A binder to the CENP-V/GFA domain-containing protein from Pseudomonadota faces a site of mixed chemistry. Aromatic and aliphatic side chains on the target's strands lie beside loops bearing charged and polar groups, so nonpolar surface has to be covered without leaving those groups deprived of water and of partners. All structures and outcomes here were computed rather than measured, with each effect resting on a model's assessment of the predicted interface.

The target sequence was: MNYKGSCHCGRVAFEVEGEIGEALACNCSICQRKGSLLWFVPREKFHLLTPEDAASSYMFNKHAIKHRFCPVCGMHPYGEGTDPKGNAMAAINIRCIEGIELSAIPVRHYDGRAL

The starting design, a 72-residue minibinder with three helices, was: GLSREEIAYNMRMWILFRIYYLRAQGEKPDFETVRREAERYFVRVLTEDGVSESRVREILRLVMNSLRPFFQ

This is the structural model for those sequences.
């Protein structure tokens, strides 16, 4: 399945290939504030349609994943990082994907505050 | 230095990337294999930042236990 998505104003736009099986909702400090529903894909399945520098980045420490956001409209379309083996990954905020029924997608809730 | 919460968050996100990468390749993630991969990686990178090996292993044990449902 090929999906297209963007921030609200279109400044950060992407396409992604794959099947959305489930989305992750984490309640940690940053995830709670963002409200993102995350779909994890290998980075090679994710392609920006807009310039890389159109998005800004936030990392709350040097080992955190890179949270990518639109500095104009404030939406958070995706994050990026690697696994422990060095494989590049993207975390897609499916709230930014066009034409999908969010209520039809299973959400796994993870308690990120329990440790 | 990094707090326990920051270390745990970093571990969770990188391990979740590993779990979902393996699933995308059609593989079933194995708990002990992923734990060993994560231990090797985080002992190396966090001790370079001054976190003791024993503290890395302690936090990783807690994180892995919290992620056990993701291996089913």
């Amino acid at each position: 399945m090929n999906y297209k998505g963007s921030c609200h104003c279109g400044r950060v736009a992407f396409e992604v290939e794959g099947e959305i099986g489930e989305a992750l909702a984490c309640n940690c400090s940053i995830c709670q504030r963002k409200g993102s529903l995350l779909w994890f894909v290998p980075r090679e399945k994710f392609h920006l349609l807009t310039p890389e520098d159109a998005a800004s980045s936030y990392m709350f420490n040097k080992h955190a994943i890179k949270h990518r956001f639109c500095p104009v409209c404030g939406m958070h379309p995706y994050g990026e990082g690697t696994d422990p083996k060095g494989n590049a990954m993207a975390a897609i905020n499916i709230r930014c994907i066009e034409g999908i029924e969010l209520s039809a997608i299973p959400v796994r809730h993870y308690d990120g505050r329990a440790l | 230095g990094l707090s326990r919460e920051e270390i745990a968050y970093n571990m969770r996100m990188w391990i979740l990337f590993r779990i979902y990468y393996l699933r995308a390749q059609g593989e079933k993630p194995d708990f002990e294999t992923v734990r060993r991969e994560a231990e090797r990686y985080f002992v190396r990178v966090l001790t370079e930042d001054g976190v003791s090996e024993s503290r890395v292993r302690e936090i990783l044990r807690l994180v892995m236990n919290s992620l056990r449902p993701f291996f089913q």

In the starting model, helix 1 of the binder lay across target F40 and I65, helix 2 reached the target loops around K62 and P84, and helix 3 rested against target R108, Y110 and L115. A script chose the mutations, and each round was compared with the parent sequence, meaning the best design so far.

Round 1 changed R to Y at position 18, in helix 1, and predicted binding was reduced. The arginine had lain along target D83, P84 and K85, forming a salt bridge with D83. Tyrosine covered the same residues but could not supply the charge, which suggested that the ion pair mattered beyond the packing.

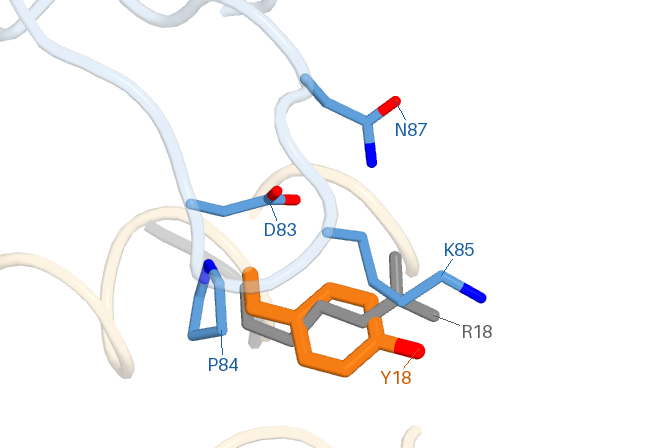
R to Y at binder position 18, with the old side chain in gray, the new one in orange and target D83, P84, K85 and N87 in blue. Each close-up shows one of several predicted models, with close polar atoms joined by dashes; the text counts only contacts that most of the models share.

Round 2 combined E to Q at position 6 with R to M at position 12, both in helix 1, and the modelled interface improved. Glutamine stayed against target F60, now without a negative charge. Methionine gave up the arginine's hydrogen bond to the backbone of target G112, kept contact with Y110 and reached C26. Neutral side chains are generally less costly to bury, but the two contributions were not separated. Both mutations entered the parent sequence.

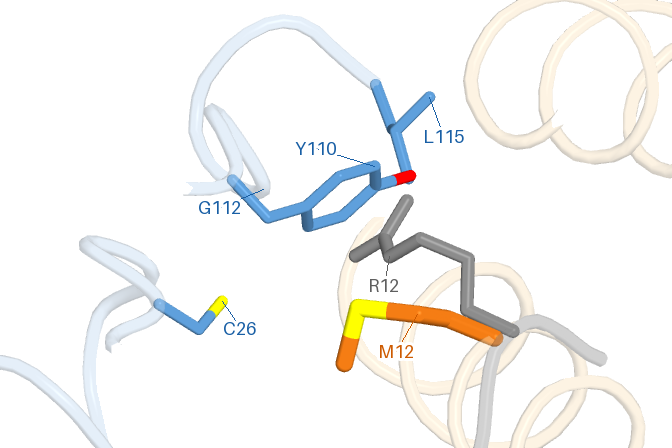
R to M at binder position 12, beside target C26, Y110, G112 and L115.

In round 3, F to M at position 17 left predicted binding essentially unchanged, and the parent was retained. This helix 1 phenylalanine sat among target F40, I65, M89, A91 and the stretch from E80 to D83. Methionine lost E80 and A91 but preserved the rest, so a large, flexible hydrophobic group could apparently stand in for the ring.

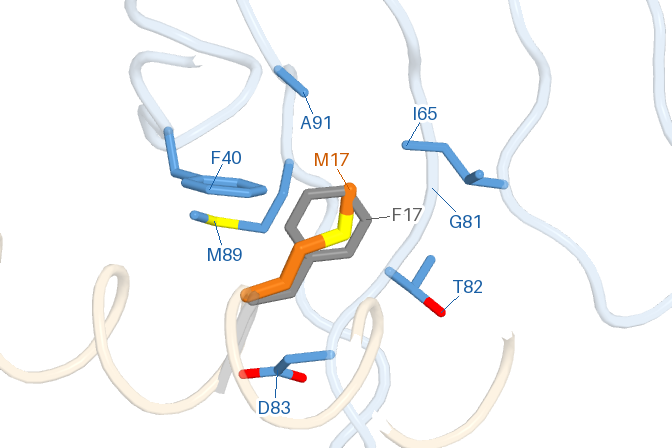
F to M at binder position 17, among target residues including F40, I65, M89 and A91.

Round 4 introduced L to R at position 2, R to V at position 18 and S to M at position 66, and came out far behind in the prediction. In the binder's N-terminal loop, R2 added a hydrogen bond to target N61. In helix 3, M66 traded a hydrogen bond to target Y110 for packing that extended to D111, A114 and L115. Binder V18 still touched target D83 but lost the salt bridge and contact with P84 and K85, while binder F17 withdrew from target T82 and D83. Given round 1, the missing arginine probably contributed.

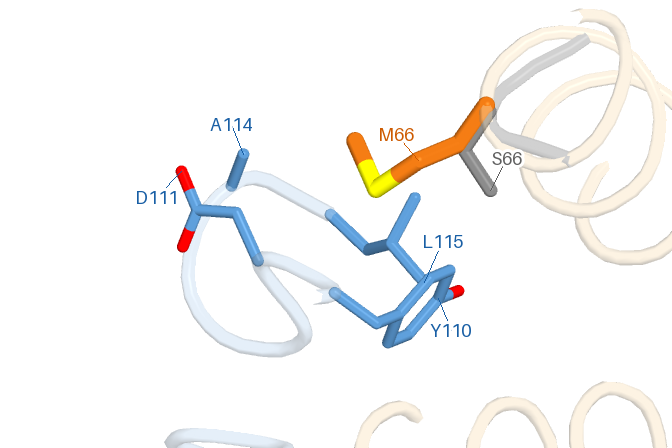
S to M at binder position 66, with target Y110, D111, A114 and L115.

The mutation in round 5, A to M at position 24, was predicted to be neutral and was not kept. Both side chains met target P42 from the far end of helix 1, and the longer one found no additional partner.

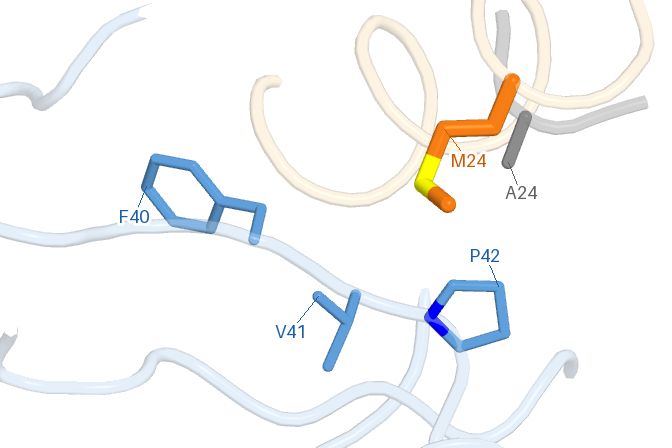
A to M at binder position 24, near target F40, V41 and P42.

Round 6 paired V to K at position 45 with S to L at position 66 and scored level with the parent, which stayed in place. The lysine in helix 2 only grazed target H63, against which valine had rested. Leucine lost the serine's hydrogen bond to target Y110 but lay against both Y110 and L115. That bond therefore seemed dispensable, or replaceable by nonpolar contact.

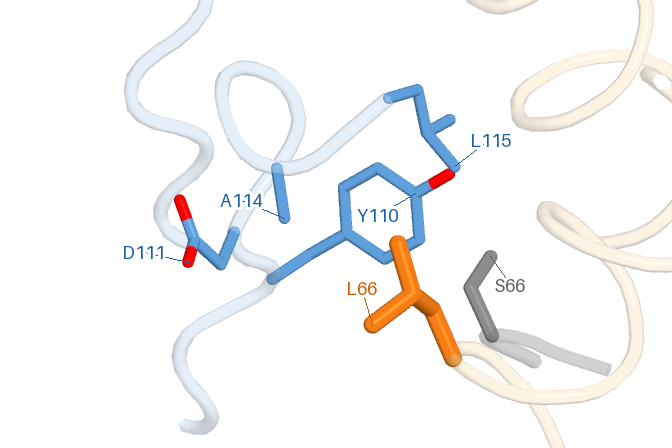
S to L at binder position 66, with target Y110, D111, A114 and L115.

With M to F at position 13 in round 7, predicted binding was improved. Methionine in the middle of helix 1 had contacted target F40 and I65; phenylalanine kept both and extended to C31 and L38. The broad, rigid ring probably filled this hydrophobic patch more completely. Because the mutation was made alone, the gain could be assigned to it, and F13 was carried forward.

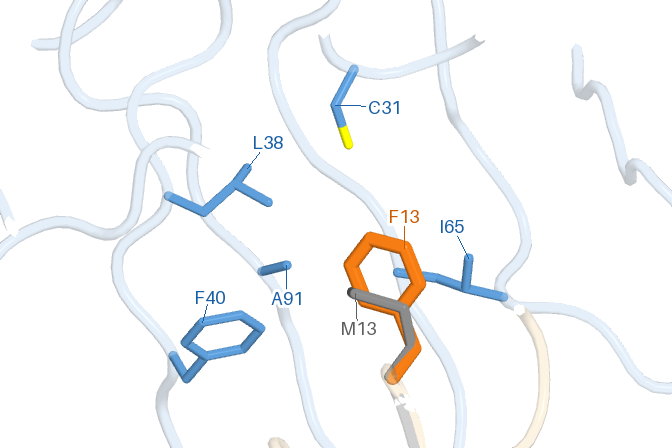
M to F at binder position 13, among target C31, L38, F40, I65 and A91.

Round 8 tested M to R at position 12 with F to L at position 70, and the prediction was about the same. Arginine exchanged contact with target C26 and L115 for hydrogen bonds to Y110 and the backbone of G112 and A114. In helix 3, leucine retained target R108 but no longer reached L24 or Y110. The changes may have been individually mild or may have offset each other, and neither was adopted.

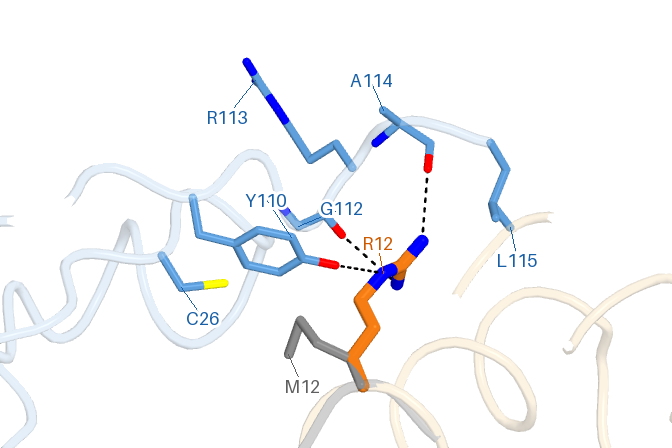
M to R at binder position 12, with target C26, Y110 and G112 through L115.

Round 9 brought together L to S at position 2, L to E at position 16 and R to A at position 18, and the modelled interface deteriorated sharply. Serine lost contact with target N61. The glutamate in helix 1 formed a salt bridge with target R108, but also placed a charge against the nonpolar ring of F40. Alanine, like valine before it, touched only target D83 and could not pair with its charge. Any of these could have been costly, and the new salt bridge did not make up the deficit.

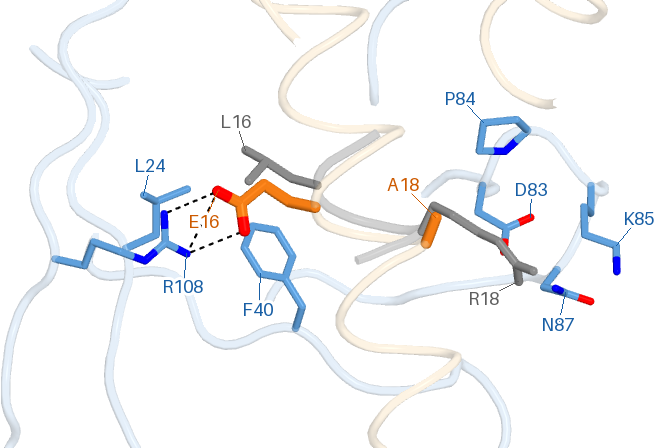
R to A at binder position 18 and L to E at position 16, with target residues including F40, D83, P84, K85 and R108.

In round 10, R to G at position 4, A to T at position 24 and L to E at position 62 together scored below the parent. Binder positions 4 and 62 had been only marginally in touch with target L115, and threonine met P42 as alanine had, so the direct contacts explained little. Glycine and threonine both favor helices less than the residues they replaced, which may have unsettled helix 1; binder L16 also lost target F40.

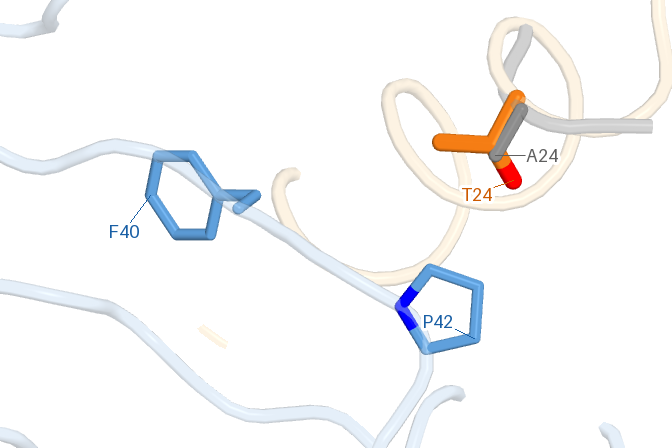
A to T at binder position 24, beside target F40 and P42.

Round 11, L to Y at position 67, was predicted to be deleterious. Either side chain in helix 3 lay against target Y110, but with tyrosine the backbone hydrogen bond from binder P69 to target R108 disappeared. The bulkier ring may have shifted the helix, although the same bond was lost without a net penalty in round 8, leaving the cause uncertain.

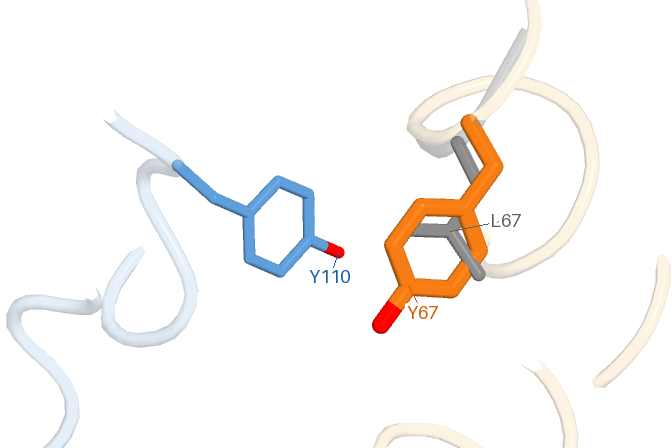
L to Y at binder position 67, next to target Y110.

Round 12 changed Q to N at position 6, F to V at position 17 and F to R at position 70, and predicted binding was greatly reduced. Asparagine kept target F60 but lost N61. Valine reached only target F40 and M89, leaving much of the phenylalanine's site uncovered. Arginine gained a salt bridge with target E22 while abandoning L24, R108 and Y110. The loss of so much hydrophobic packing was a likely cause, though no single mutation could be blamed.

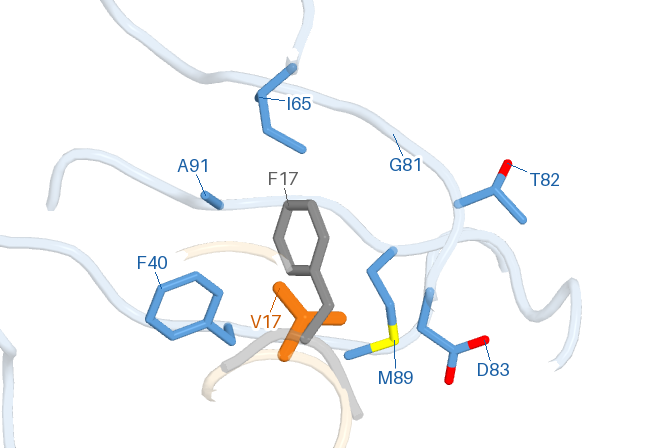
F to V at binder position 17, with target F40, I65, G81 through D83, M89 and A91.

Round 13 combined N to D at position 10, W to Q at position 14 and T to E at position 33, and came out ahead in the prediction. In helix 1, aspartate preserved the hydrogen bond to target N61 and added one to the backbone of K62. Tryptophan had by then contacted only target P84, whereas glutamine also touched A64 and bonded to the backbone of T82. Position 33, in helix 2, made no lasting target contact in either form. Polar groups able to engage the target's backbone plausibly suited this region, and all three mutations joined the parent sequence with their individual shares unresolved.

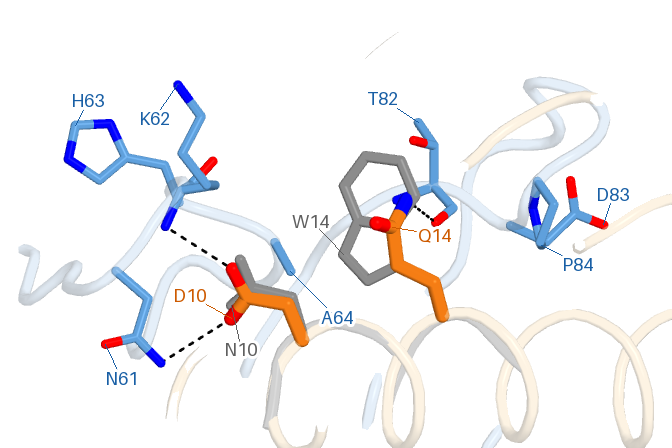
W to Q at binder position 14 and N to D at position 10, with target N61 through A64 and T82 through P84.

In round 14, E to V at position 5 made no appreciable difference to predicted binding and was set aside. The glutamate, early in helix 1, had only brushed target L115, and valine had no consistent partner, as expected of a peripheral position.

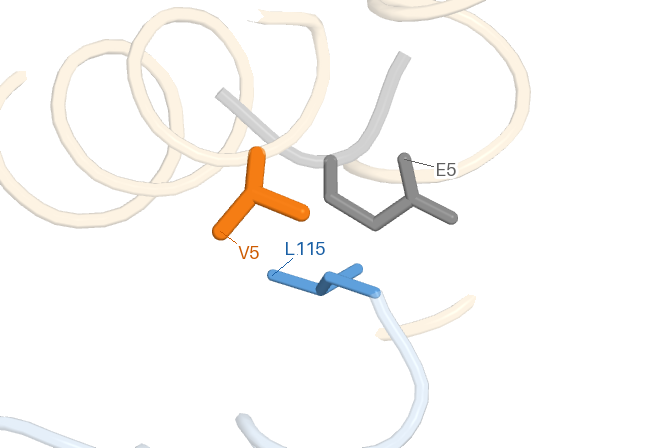
E to V at binder position 5, with target L115.

Round 15 made the reversion D to N at position 10 together with M to S at position 12, and the pair was predicted to be neutral. Asparagine still bonded to target N61, though no longer to the K62 backbone. Serine relinquished target C26 and L115 but hydrogen-bonded to Y110, while binder F13 picked up target L24 and C26. Neither the aspartate nor the methionine therefore appeared indispensable, although both remained in the parent.

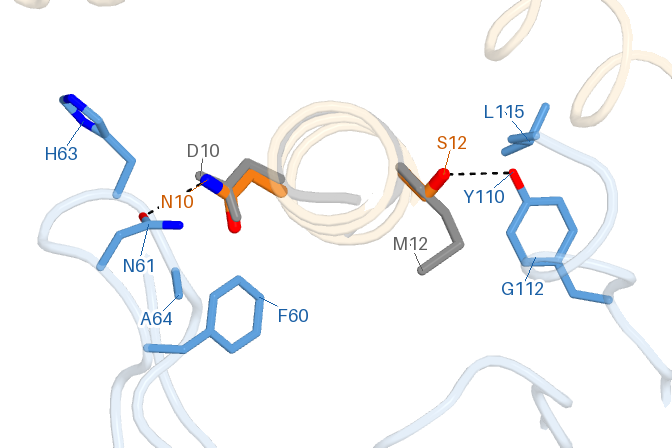
D to N at binder position 10 and M to S at position 12, with target residues including N61, H63, A64, Y110 and L115.

After L to F at position 2 in round 16, predicted binding was effectively unchanged, and leucine was retained. The ring added target N61 to the existing contact with K62, but packing between a terminal loop and polar side chains probably offered little.

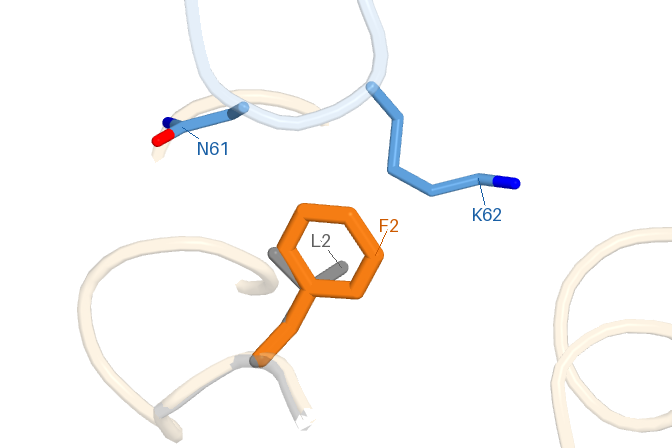
L to F at binder position 2, near target N61 and K62.

Round 17, Q to N at position 25, scored on a par with the parent and was not adopted. Glutamine at the end of helix 1 had scarcely reached target P42, so shortening it removed only a marginal contact.

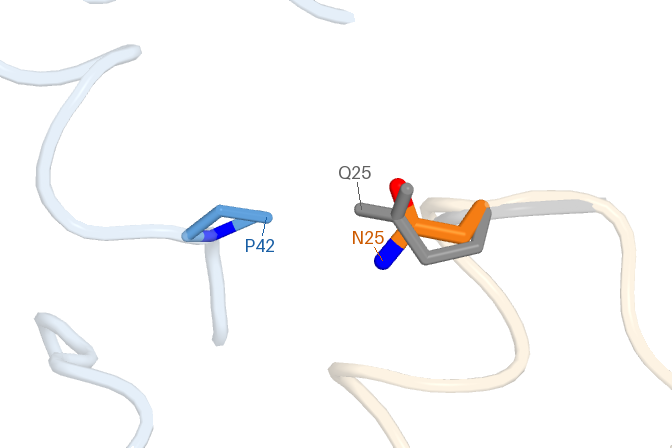
Q to N at binder position 25, with target P42.

Round 18 paired V to Y at position 63 with F to A at position 70, both in helix 3, and the modelled interface deteriorated. Tyrosine stayed against target L115 and added a hydrogen bond to the G112 backbone. Alanine kept target Y110 but lost L24 and R108, and binder S66 separated from target Y110. Considered with the leucine and arginine variants, this suggested a preference for hydrophobic bulk at position 70, although that position was never mutated alone.

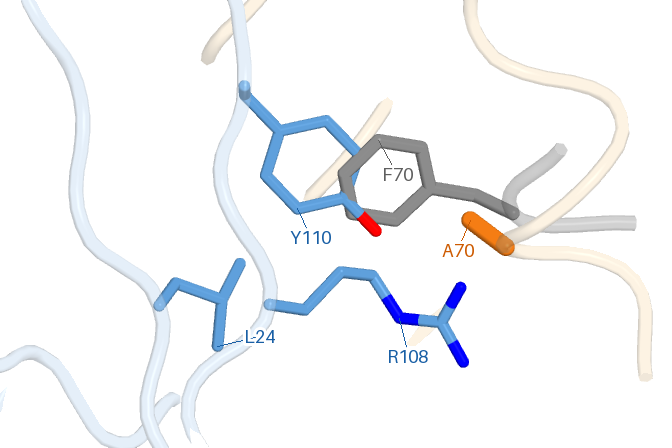
F to A at binder position 70, beside target L24, R108 and Y110.

The best design overall was the parent sequence established in round 13, which came out far ahead of the start and had a confidently predicted interface. It differed from the start in carrying Q6, D10, M12, F13, Q14 and E33.

Its sequence was: GLSREQIAYDMMFQILFRIYYLRAQGEKPDFEEVRREAERYFVRVLTEDGVSESRVREILRLVMNSLRPFFQ

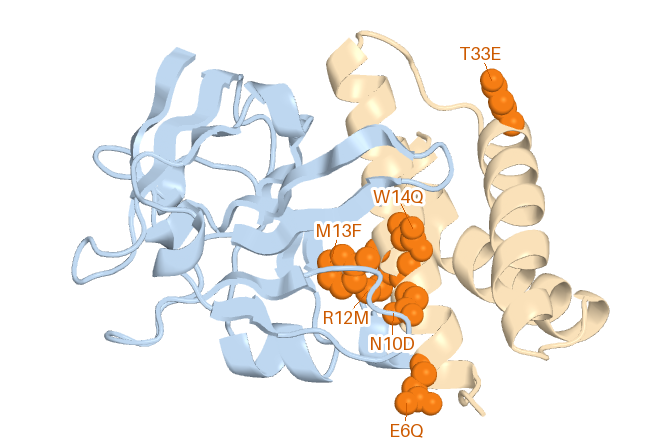
The whole final complex, with the target in pale blue, the binder in pale orange and side chains that differ from the start as orange spheres.

Taken together, the predictions favored a binder whose first helix presented a hydrophobic center with polar flanks. The center called for phenylalanine at position 13, against target C31, L38, F40 and I65, and a large nonpolar residue, phenylalanine or methionine, at position 17. Beside it, arginine at position 18 paired with target D83, and every design that replaced it fell behind. Glutamines at positions 6 and 14 and aspartate or asparagine at position 10 supplied hydrogen bonds around target N61 and T82, although the evidence for these came from combined mutations. Binder Y9, Y20 and Y21 also lined the interface but were not tested. On helix 3, the predictions favored leucine over tyrosine at position 67 and, more tentatively, a sizeable hydrophobic residue at position 70.

Positions 5, 12 and 25 appeared tolerant, and larger nonpolar groups at positions 2, 24 and 66 brought no evident gain. The changes to avoid, on the basis of these predictions, were removal of the positive charge at position 18 and, less certainly, small side chains at positions 17 and 70, a charge at position 16 against target F40, and residues that weaken helix 1.